# Substitutions in a minibinder directed at a DUF7253 domain-containing protein

A phenylalanine projects from a helix of the target, a DUF7253 domain-containing protein, near strands that carry valines and glutamates. A helical minibinder of 67 residues is modelled against this site. All structures and effects described here come from computation, not from experiment.

Target sequence: MARFYGIVGFGNTVEVRPGVMEDVIVEKPYYGDVLRPARSFEQGEKVISDVTASNRISVVADDYANENVFAIRFVEWKGVLWSVSNVEEQRPRLIFRLGEVYNGPRAPAPDSGDE

Starting binder: QRRELRALARLAREVMRLYPGSPAADRAAFIYRFVARALRRGSRIPRRAIRKARRYLRALIRRRRNQ

That phenylalanine, target F70, initially contacts the binder's second and third helices and the loop between them. Substitutions always refer to the binder, and each design is compared with its parent sequence, the best up to that point.

## Design 1: R27L and V35I

R27L with V35I ranks lower than the parent sequence. In helix 2, R27 hydrogen-bonds to the backbone of target F70, while leucine instead rests against target R73. Position 35 only grazes that phenylalanine either way. The lost bond may outweigh relief from like-charge repulsion.

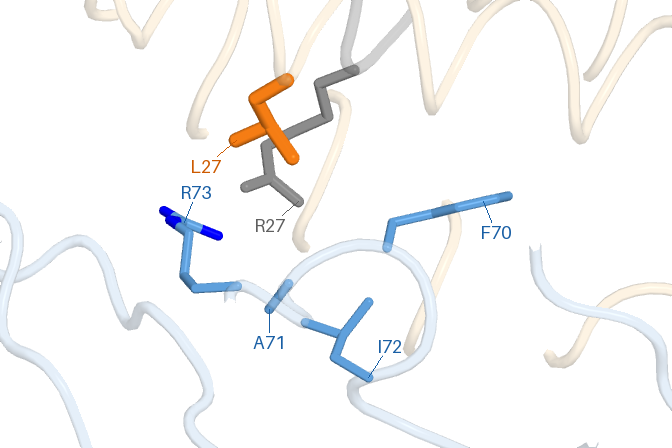
R27L near target F70 and R73, with the old side chain gray, the new one orange and target residues blue. In every panel, a dashed line is a polar contact in that particular model; some don't hold up in repeat predictions, and the text doesn't count them.

## Design 2: L8N, F30Y and R48Q

The predicted effect of L8N, F30Y and R48Q is negative. Y30 retains the phenylalanine's packing and adds a hydrogen bond to the backbone of target V69. However, Q48 in helix 3 cannot keep the salt bridge to target E67, and N8 in helix 1 loses a marginal contact with target F70.

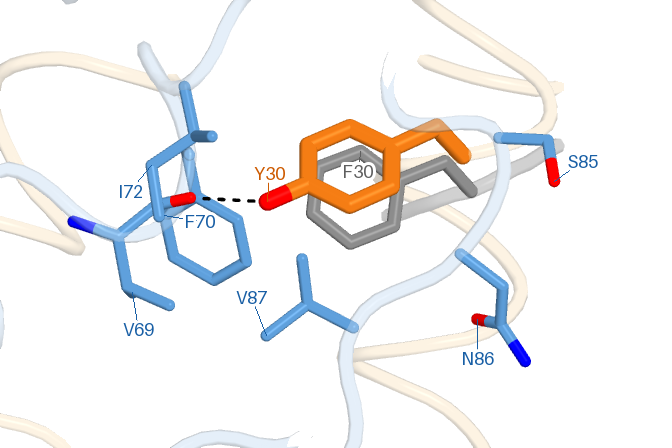
F30Y beside target V69, F70, N86 and V87.

## Design 3: R48L and A49K

R48L with A49K scores far below the parent, and no reliable pose emerges. Leucine removes the charge paired with target E67. Lysine may be too long for a position where alanine fits against target E67 and F70.

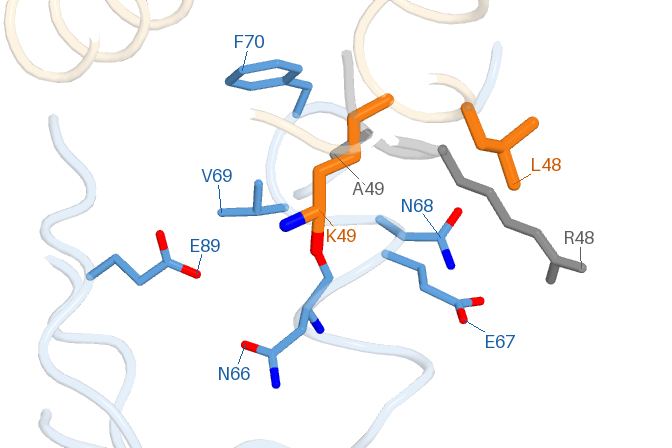
A49K and R48L near target E67 and F70.

## Design 4: F30A, I45S and A49E

Together, F30A, I45S and A49E underperform severely in silico. The binding mode is uncertain, but F30 and the loop residue I45 both previously covered target F70. Shrinking them plausibly strips away hydrophobic contact, while E49 introduces an acid where alanine touched target E67.

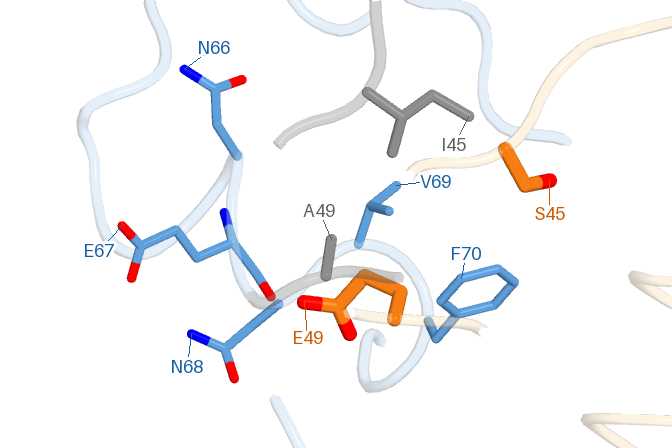
A49E and I45S near target E67 and F70.

## Design 5: I31F and I45N

The I31F and I45N design ranks lower and cannot be placed confidently. Both isoleucines lay against target F70, so either added bulk at 31 or polarity at 45 could be responsible.

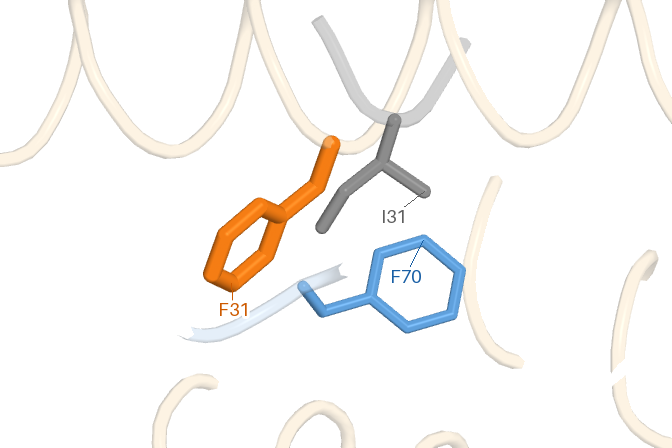
I31F beside target F70.

## Design 6: P46R, K52L and A53K

P46R, K52L and A53K have a strongly negative predicted effect, leaving the pose unresolved. In the parent, loop residue P46 contacts target N66 and E67, and K52 donates a hydrogen bond to target N68 that leucine cannot supply. Lysine at 53 may also crowd target F70, which the alanine touched.

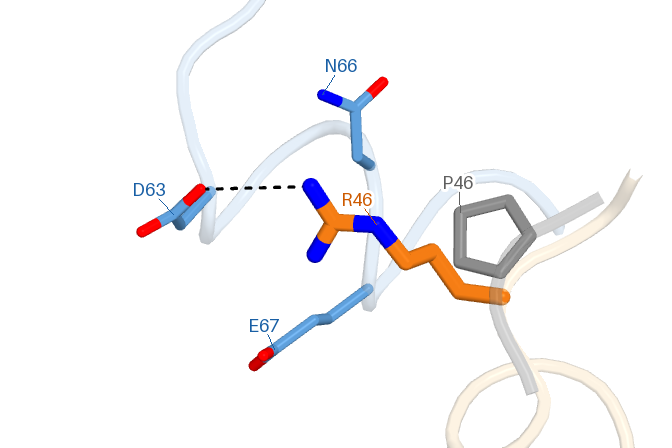
P46R near target D63, N66 and E67.

## Design 7: P46I, R48Q and K52P

Combining P46I, R48Q and K52P is far inferior by the score, with no dependable pose. The side chains that bonded to target E67 and N68 are both gone, and proline may distort helix 3.

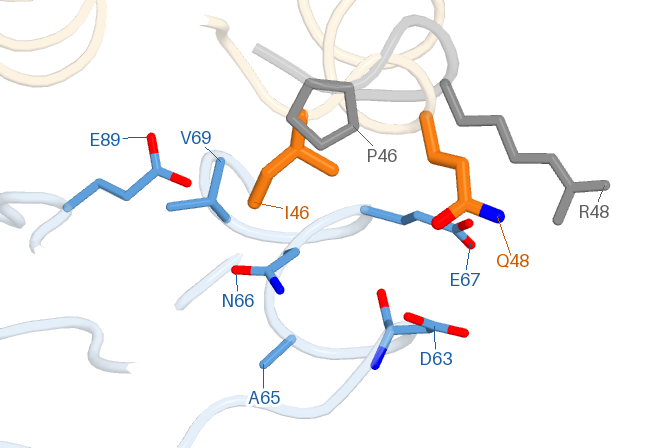
P46I and R48Q near target N66 and E67, with the variant overlaid on the parent's pose.

## Design 8: R27T, A49K and Y56W

R27T, A49K and Y56W rank far lower, and their contacts cannot be assigned. Threonine is probably too short to reach the backbone of target F70, and lysine again replaces the compact A49. Y56, in helix 3, only brushed target T13.

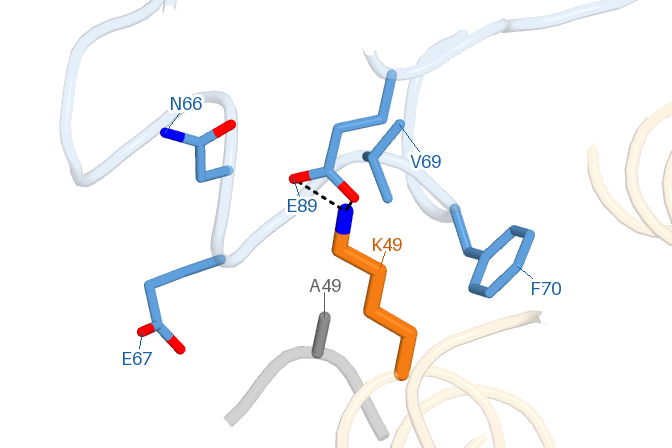
A49K near target E67, V69 and F70.

## Design 9: R27E, R44H and K52R

With R27E, R44H and K52R, the binder scores far below its parent and lacks a trustworthy pose. Glutamate might complement target R73, but it cannot donate arginine's hydrogen bond to the target backbone. Loop residue R44 was peripheral, and R52 conserves the charge near target N68.

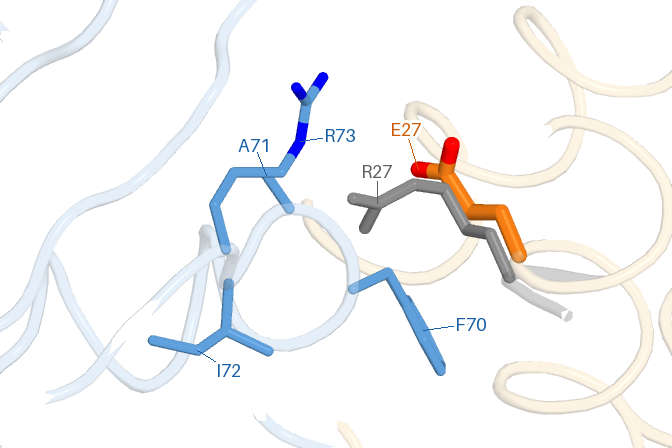
R27E near target F70 and R73.

## Design 10: I31S and R33E

I31S with R33E ranks about level with the parent, which is retained. In helix 2, serine still contacts target F70, while E33 loses the hydrogen bond to the backbone of target S85. Binder L8 and V35 now pack against the phenylalanine, perhaps compensating.

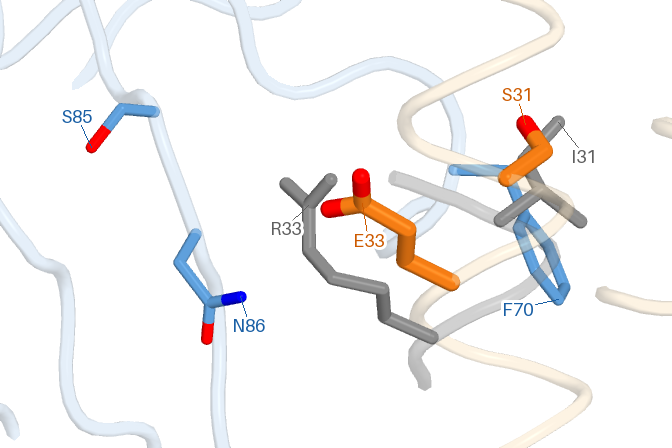
R33E and I31S near target F70, S85 and N86.

## Design 11: F34I and P46S

F34I with P46S outperforms the parent by a wide margin in silico and becomes the new parent sequence. I34, in helix 2, gives up target V69 but keeps F70 and V87, while S46 largely releases target N66 and E67. Binder L8 now packs against target F70, and binder F30 reaches target V84 and S85. The smaller side chains may let the binder settle more closely, although their contributions cannot be separated.

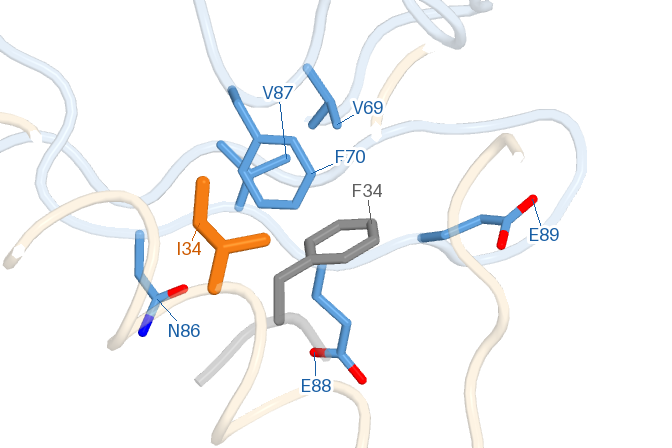
F34I near target V69, F70 and V87.

## Design 12: F30Y and A49Y

F30Y and A49Y score far below the new parent. The pose shifts: Y30 leaves target F70 to hydrogen-bond with the backbone of target R73 and V84, and Y49 lies against target V69, F70 and V87. Binder L8 and I31 also lose the phenylalanine, suggesting that the added bulk displaces the helices.

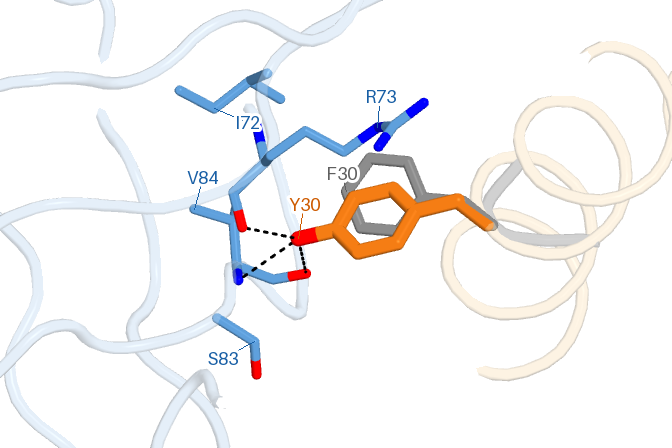
F30Y near target R73 and V84, with the parent overlaid on the new pose.

## Design 13: F30Q, V35I and A49N

The predicted effect of F30Q, V35I and A49N is strongly negative. Q30 hydrogen-bonds to the backbone of target I72 and V84, and N49 to that of target N66, N68 and V69. I35 preserves valine's contact with target F70, but Q30 abandons it. The new bonds apparently fail to repay lost aromatic packing and the cost of burying polar groups.

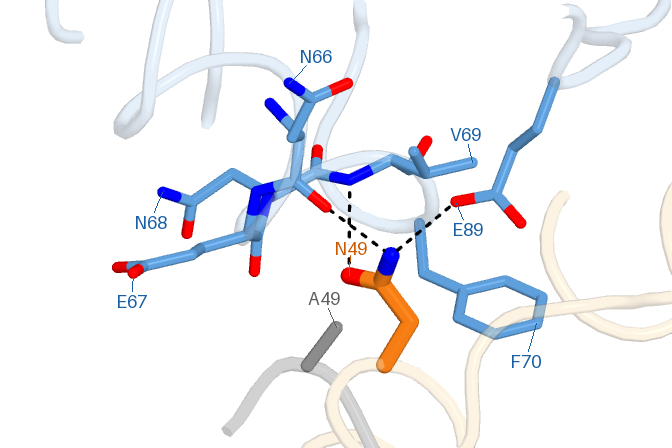
A49N among target N66, E67, N68, V69 and F70.

## Design 14: I31K and I34M

I31K with I34M is inferior by the score. Both maintain contact with target F70, with K31 adding a bond to its backbone and M34 reaching target V69. Elsewhere, binder R37 loses its salt bridge to target E88 and binder R63 its hydrogen bond to target G19, which may explain the decline.

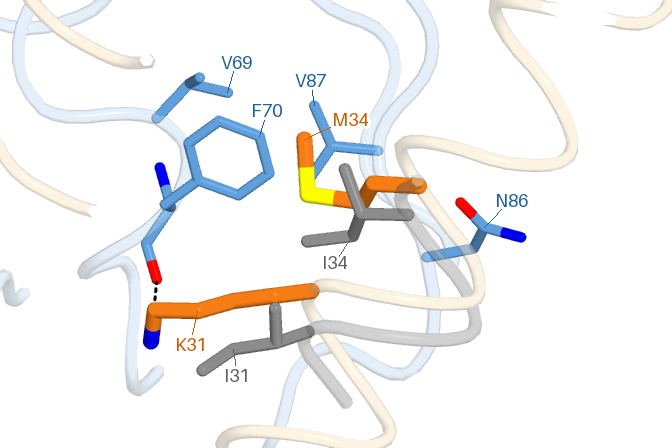
I34M and I31K near target V69, F70 and V87.

## Design 15: A24Y, Y56F and R63V

A24Y, Y56F and R63V score above the parent and are carried forward. Y24, in helix 2, reaches target M21, where alanine made no stable contact. F56 stays against target T13, and V63 in helix 3 still touches target G19 without arginine's hydrogen bond. Binder R62 gains a salt bridge to target E15, so the benefit probably reflects a broader interface.

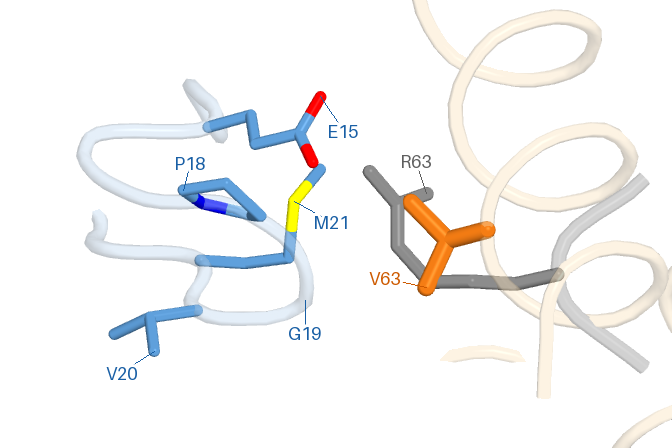
R63V near target E15, G19 and M21.

## Design 16: I45L and A59M

I45L with A59M ranks higher, and both are retained. Leucine preserves the loop's contact with target F70. In helix 3, M59 spans a gap to target E15 and M21 that alanine left open, and binder V63 takes over from L60 against target M21. Fuller packing around this methionine is a plausible cause.

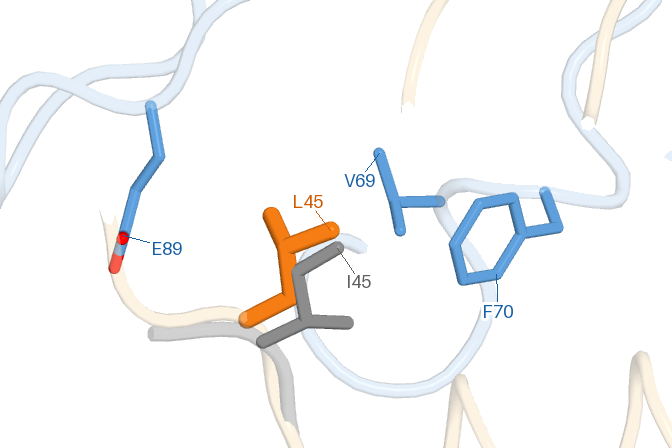
I45L near target V69, F70 and E89.

## Design 17: R37Y and R48H

R37Y with R48H leaves the score essentially unchanged, so the parent stands. Y37, in helix 2, replaces the salt bridge to target E88 with a hydrogen bond, and H48 touches target E67 without an ion pair. These salt bridges therefore appear replaceable here.

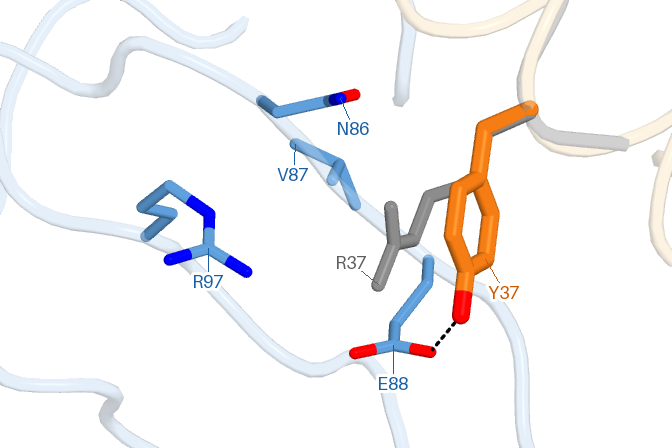
R37Y near target N86, V87 and E88.

## The resulting interface

Design 16 is the best overall, ranking far above the start with a confidently predicted interface. It carries A24Y, F34I, I45L, P46S, Y56F, A59M and R63V.

Final binder: QRRELRALARLAREVMRLYPGSPYADRAAFIYRIVARALRRGSRLSRRAIRKARRFLRMLIRVRRNQ

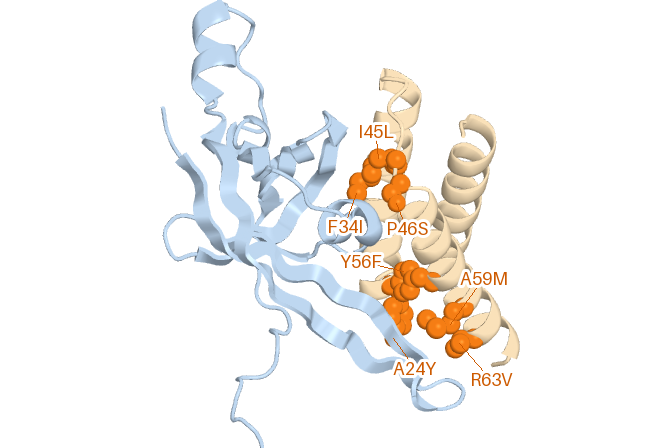
The final complex, with the target pale blue, the binder pale orange and side chains that differ from the start as orange spheres.

The predictions favor a largely nonpolar enclosure for target F70: phenylalanine at binder position 30, aliphatic residues at 8, 34, 35 and 45, and alanines at 49 and 53. Position 31 also contributes but tolerates serine alongside R33E. Binder Y24, M59 and V63 extend the interface over target M21, with F56 against target T13.

Around this core, the favored design uses binder R27 to bond with the target backbone and K52 to bond with target N68. Its arginines pair with target E15, E67 and E88, although tyrosine at 37 with histidine at 48 does about as well.

The predictions argue against enlarging A49, replacing F30 or R27, and making position 45 polar, even where new hydrogen bonds form. Because every design combines substitutions, these preferences remain inferences from recurring patterns.